Scientist: The target is a bacterial helix-turn-helix domain-containing protein: MNMKISQDMKRKFALVNALSKTEKPSLQDLHKATNIPESTIKRQLAALRDEFGMNILFVRESTGERGATGYYMLTDWGILDRSSFLNRYGKL

The starting nanobody, numbered sequentially, is: QLQLVESGGGLVQAGGSMRLSCAASGSISNYIMGWHRQAPGKQRELVAVIHRDITSYDDSVKGRFTISRDNTKNTVYLQMNSLKVEDTAVYYCARQVNYDGDYDYWGQGTQVTVSS

Structure prediction before any mutation:
């Protein structure tokens, strides 16, 4: 059965998919995967942390080419069950 | 205040192995812990990170280096195998305290020199 979810929740779940499926996703990679503006992504990642208890960590890299660049790691799914989520929403 | 002390560095021939340790004076269990390195004339760069049991590696060391930790000893390890001359650097242990990438504590570093 298809579940109807709000546009806001679609954005959140699209980010969770991108975090789970993209190796070392930068902010730009998350934008490309979801079509969500980068400032909105940061706000939605904060909401995922606060509302679902997810650990979404930014890992800072050091390179002379890119300055203070980095990528996101999803290390704890909080109140979401990974397999159930991907089964129901993994195509968003 | 947390203190991080690296040990285990030294001189090793190419192809050899070495294990670095990072002893923390307090708990590390809920933090991102990582190894960085700085080669002469280069910027400090990420080598490996660990949070819980999730790890990530720089592509140049993937398959050769393994990060691990023992939370009961508040210690992080870096097992380095198949060492290359380009792995020569000062290796630093670091703790990231929040999810925005802020490193709040760094060790003093341990020198790894790989000779051909």

Colleague: All structures and changes in binding here are predictions, not measurements.

Scientist: With that nanobody as the template, what does S56Y in CDR2 do?

Colleague: It is predicted to impair binding. The serine hydrogen-bonds to target Y71 and rests against it. The variant has no reliable pose, perhaps because tyrosine needs more room.

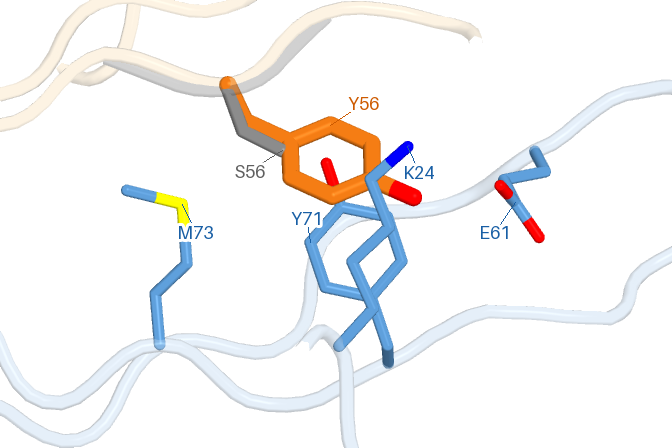
S56Y is overlaid on the template's pose near target Y71 and M73, with the old side chain gray, the new orange and target residues blue. These views use one predicted model apiece and draw its polar contacts as dashes; the text follows the consensus of the predictions, so the two can differ.

Scientist: What about H51Y+Q96E, in CDR2 and CDR3?

Colleague: Predicted binding is reduced. In the template, H51 touches target L57 and hydrogen-bonds to T75, while binder Q96 bonds to the backbone of target F58. The new contacts are uncertain, and either edit could be responsible.

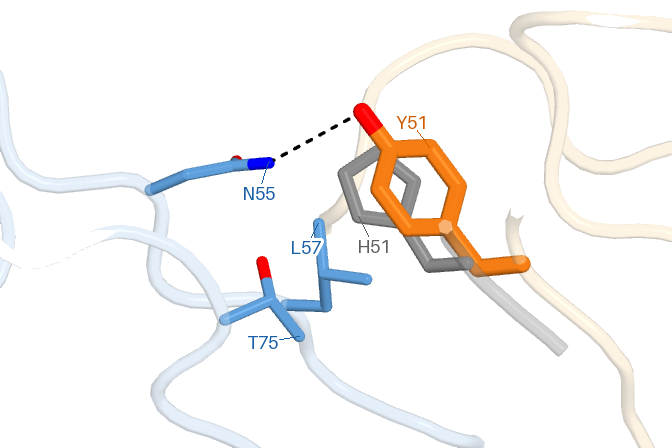
H51Y is shown near target N55, L57 and T75.

Scientist: And Q96E alone?

Colleague: The calculation strongly disfavors it and gives no dependable pose. Glutamine can donate a hydrogen bond to the target backbone and charged glutamate cannot, which may explain the loss.

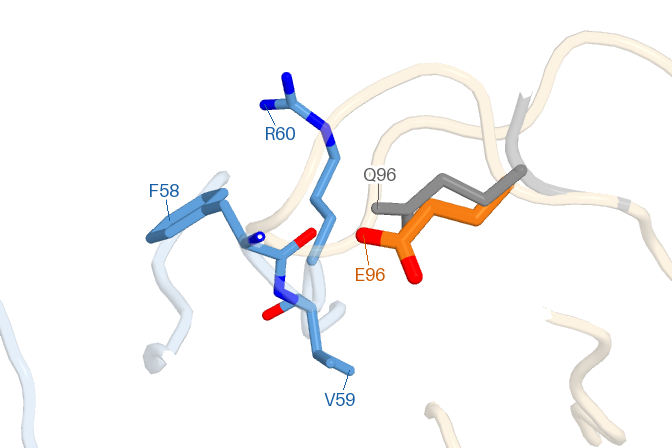
Q96E is overlaid on the template's pose near target F58, V59 and R60.

Scientist: How does R52H in CDR2 fare?

Colleague: Predicted binding is essentially unchanged. Arginine's salt bridge to target D76 disappears and histidine finds no lasting partner, so the bridge seems dispensable.

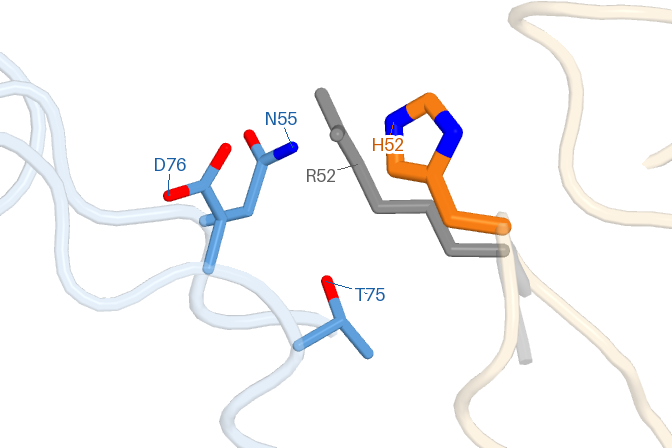
R52H appears with target N55, T75 and D76.

Scientist: What about I54R+S56N, in the same loop?

Colleague: That pair is disfavored. Binder I54 normally lies against target M73 and T75, and S56 bonds to target Y71. Larger polar replacements may fit poorly, but the variant cannot be placed reliably.

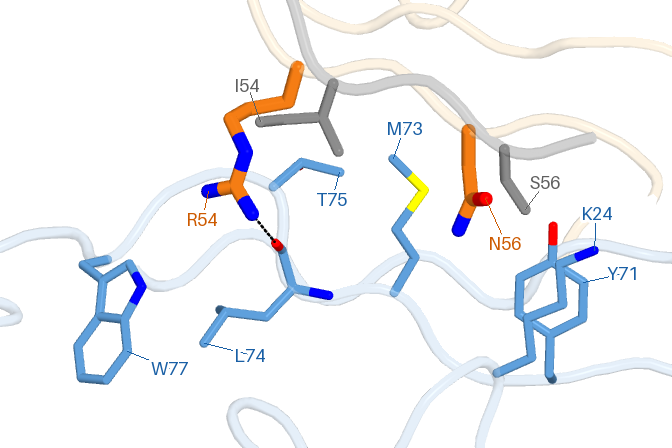
I54R+S56N is shown near target Y71, M73 and T75.

Scientist: And H51N+Y103G?

Colleague: Predicted binding is greatly reduced, and the pose is uncertain. Besides altering binder H51, this removes the CDR3 tyrosine that lies against target R60 and bonds to its backbone. Losing either ring could matter.

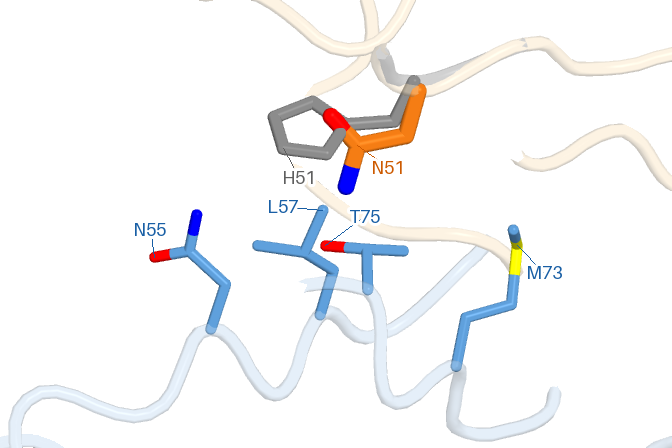
H51N is overlaid on the template's pose near target L57 and T75.

Scientist: What does R52K do?

Colleague: It leaves predicted binding about the same. Lysine keeps the positive charge and the salt bridge to target D76. The starting design remains the template.

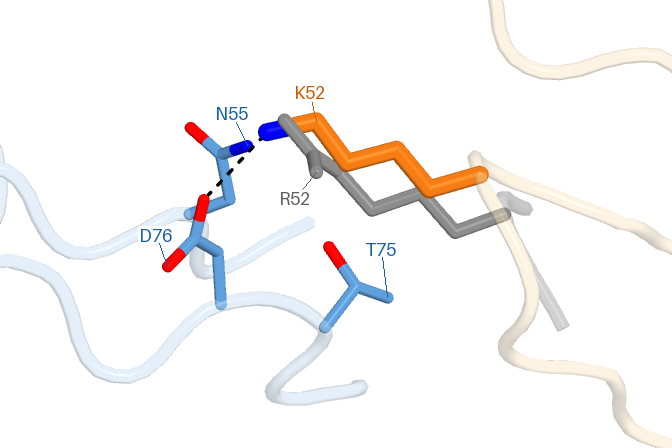
R52K appears with target N55, T75 and D76.

Scientist: What about H51Y by itself?

Colleague: It is predicted to improve binding and becomes the template. Tyrosine stays against target L57 but gives up T75. Elsewhere, binder Q96 gains a hydrogen bond to target R60's backbone, while binder R52 and I54 lose target D76 and M73, respectively. The new bond may outweigh those losses, and Q96E looks responsible for the earlier pair's decline.

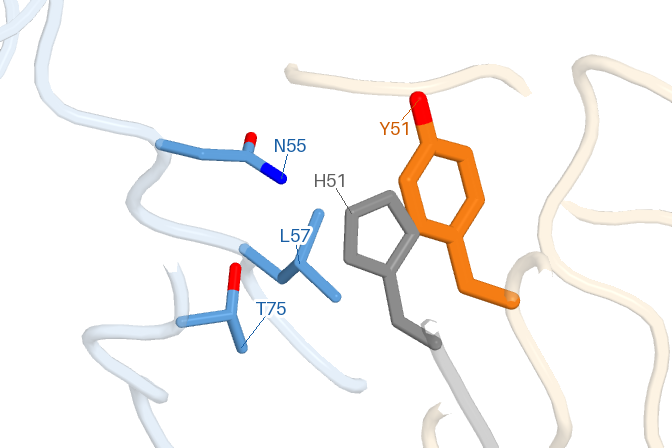
H51Y is drawn beside target N55, L57 and T75.

Scientist: How does S56I fare on this template?

Colleague: The calculation strongly disfavors it. Serine here touches target Y71 and M73, hydrogen-bonding to the former. Isoleucine yields no trustworthy pose; like tyrosine, it may be too bulky.

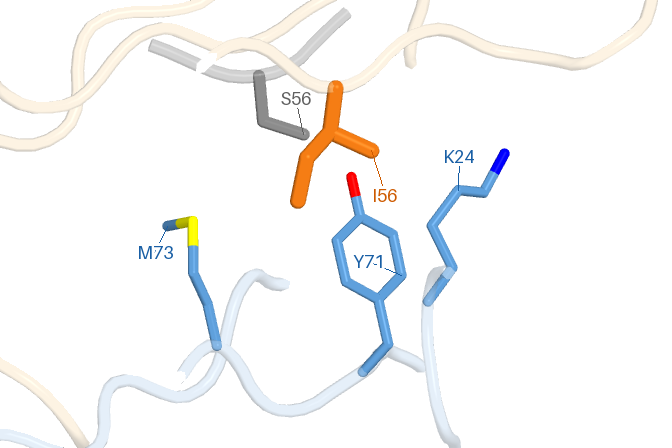
S56I is shown near target K24, Y71 and M73.

Scientist: And V49Y+Y51V+Y99I, across CDR2 and CDR3?

Colleague: Predicted binding is sharply reduced. Binder V49 and Y51 normally meet target V59 and L57, while binder Y99 touches target R49 and bonds to N55. Reshaping all three may spoil the fit, though the new arrangement is unresolved.

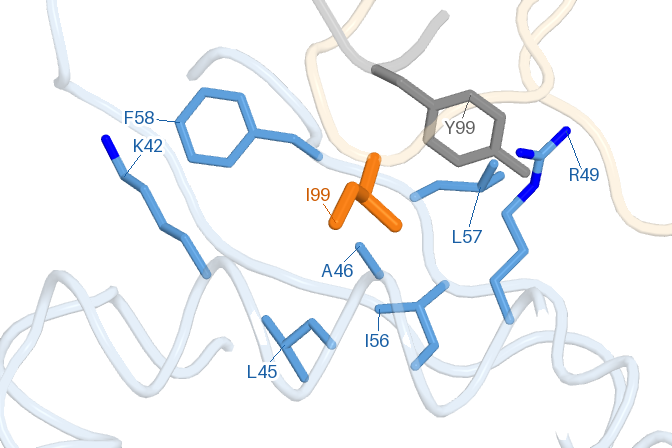
Y99I appears near target R49, I56, L57 and F58.

Scientist: What about I32P+S56K?

Colleague: It is predicted to impair binding severely, leaving no clear pose. I32 in CDR1 rests on target L57. Proline might distort that loop, and lysine might crowd target Y71, but their effects cannot be separated.

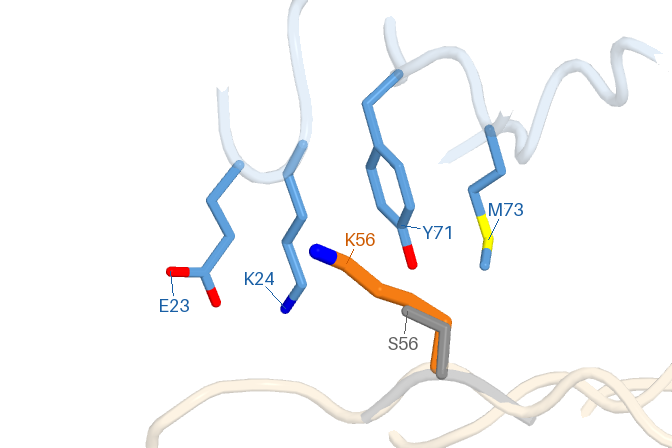
S56K is overlaid on the template's pose near target K24, Y71 and M73.

Scientist: What happens with D100W+D102E in CDR3?

Colleague: Predicted binding is reduced. Binder D100 only grazes target R60, and tryptophan merely brushes target R49 and F58. Binder D102 rests against R60, a contact glutamate loses. Packing also shifts in CDR2, so the cause is unclear.

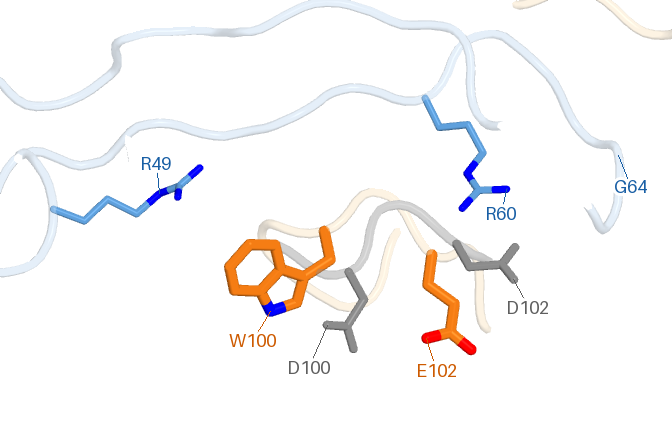
D100W+D102E is shown with target R49, R60 and G64.

Scientist: And V97G+D100S, in that loop too?

Colleague: This is favored by the calculation, and both edits join the template. Neither position makes much contact before or after. Binder R44 gains target T63 and binder I54 regains target M73, although binder D59 loses its salt bridge to target K24. The benefit may be indirect, through loop shape.

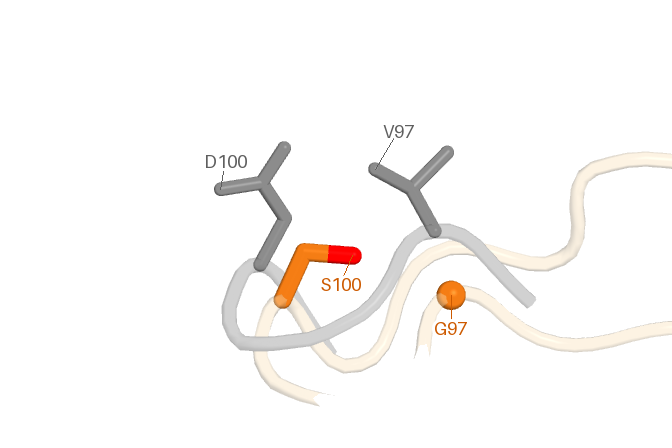
V97G+D100S is shown with no target residue close enough to draw.

Scientist: How about Y51L+S56G+Y103W?

Colleague: That variant is strongly disfavored and cannot be positioned with confidence. All three edits remove hydroxyl groups from residues that hydrogen-bond to the target: Y51 to N55, S56 to Y71, and Y103 to the backbone of R60 and S62. Any of these losses could contribute.

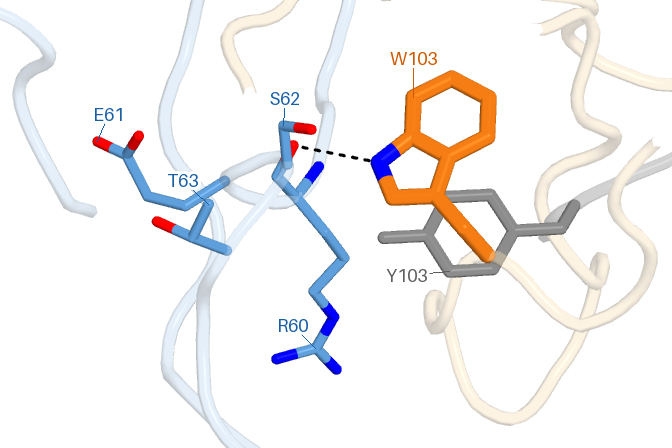
Y103W appears beside target R60, E61, S62 and T63.

Scientist: And I32Y+Y99L+G101D?

Colleague: Predicted binding falls steeply. In the template, I32 meets target L57, Y99 lies across target R49, I56 and L57, and G101's backbone bonds to target R60. Altered packing or lost glycine flexibility could be responsible, but the pose is too uncertain to tell.

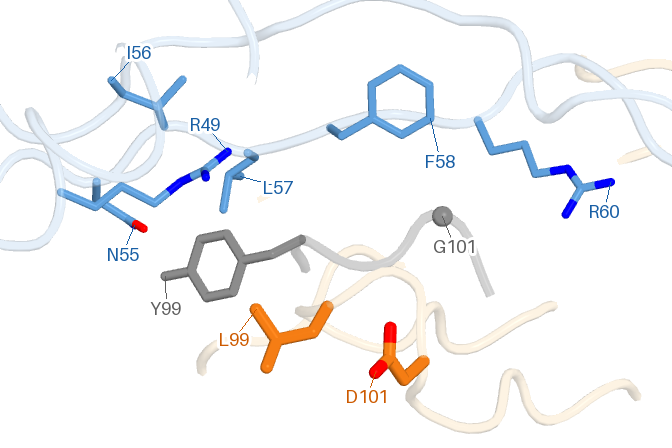
Y99L+G101D is overlaid on the template's pose near target R49, L57 and R60.

Scientist: What does Y99L do alone?

Colleague: It is predicted to impair binding, though less than the triple edit. Leucine keeps neither tyrosine's packing nor its hydrogen bond to target N55, and neighboring binder N98 loses target L57. The site appears to suit a ring with a polar tip.

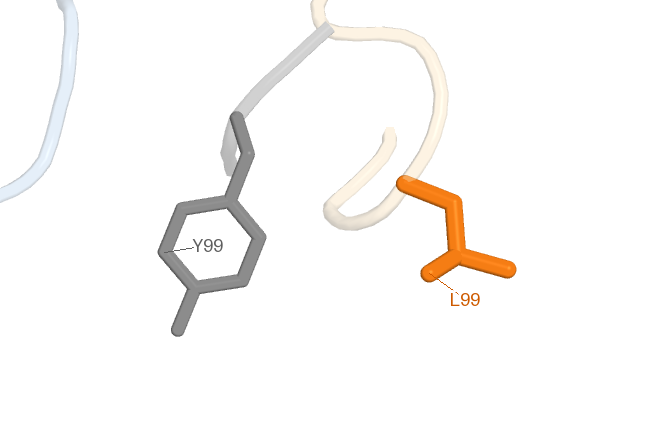
Y99L is shown with the template overlaid on the new pose and no target residue close enough to draw.

Scientist: What about Y51H+I54A+G97R?

Colleague: Predicted binding is improved, making this the template. Histidine keeps target L57 but loses N55 and T75, alanine keeps target T75 but loses M73, and arginine, like glycine, only skims target F58. Binder S56 regains target M73 and binder D59 its bridge to target K24, while some hydrogen bonds involving backbone disappear. These contacts do not clearly explain the gain or single out an edit.

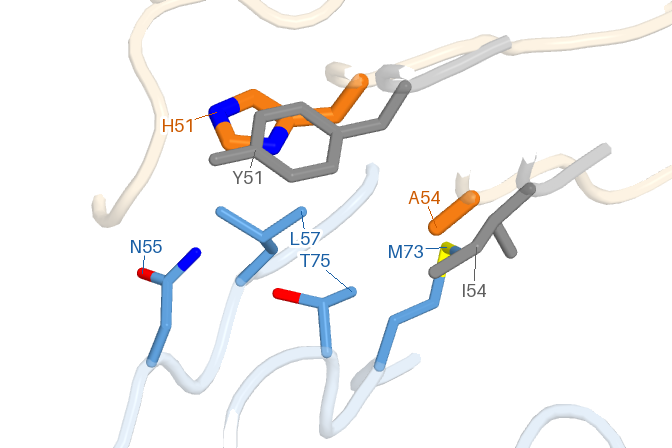
Y51H+I54A is shown near target N55, L57, M73 and T75.

Scientist: Which design comes out best overall?

Colleague: That one, with predicted binding greatly improved over the start. It carries I54A+V97R+D100S, with histidine restored at 51: QLQLVESGGGLVQAGGSMRLSCAASGSISNYIMGWHRQAPGKQRELVAVIHRDATSYDDSVKGRFTISRDNTKNTVYLQMNSLKVEDTAVYYCARQRNYSGDYDYWGQGTQVTVSS

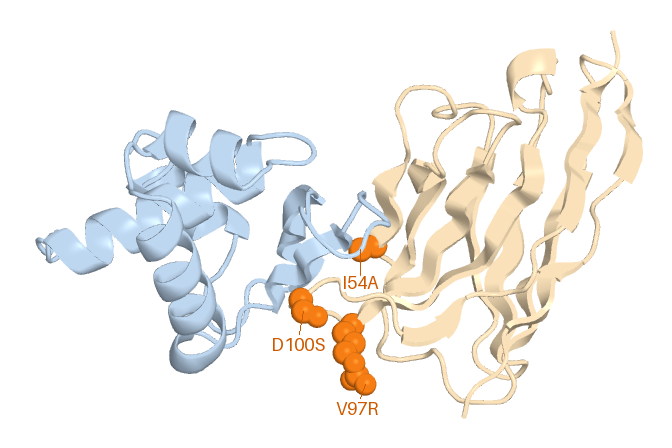
The final complex has the target in pale blue, the binder in pale orange and side chains that differ from the start as orange spheres.

Scientist: So what does this target want from a binder?

Colleague: The predictions favor packing and hydrogen bonding along the target strand from N55 to R60 and the loop after it. Binder I32, H51, N98 and Y99 gather around target L57, and binder V49 meets target V59. Binder N98 pairs backbones with target F58, while binder Q96, D102 and Y103 engage target R60. In the framework, D59 and K62 form salt bridges with target K24 and E23.

Single edits most clearly support a small hydrogen-bonding serine at binder position 56, a neutral amide at 96 and tyrosine at 99. Aspartate at 102 and tyrosine at 103 look useful, though that evidence comes from combined edits. Position 51 accommodates histidine or tyrosine, 52 tolerates histidine or lysine, and 54 can be isoleucine or alanine, depending on the accompanying edits. The calculation favors avoiding bulk at 56, negative charge at 96 and loss of the aromatic ring at 99.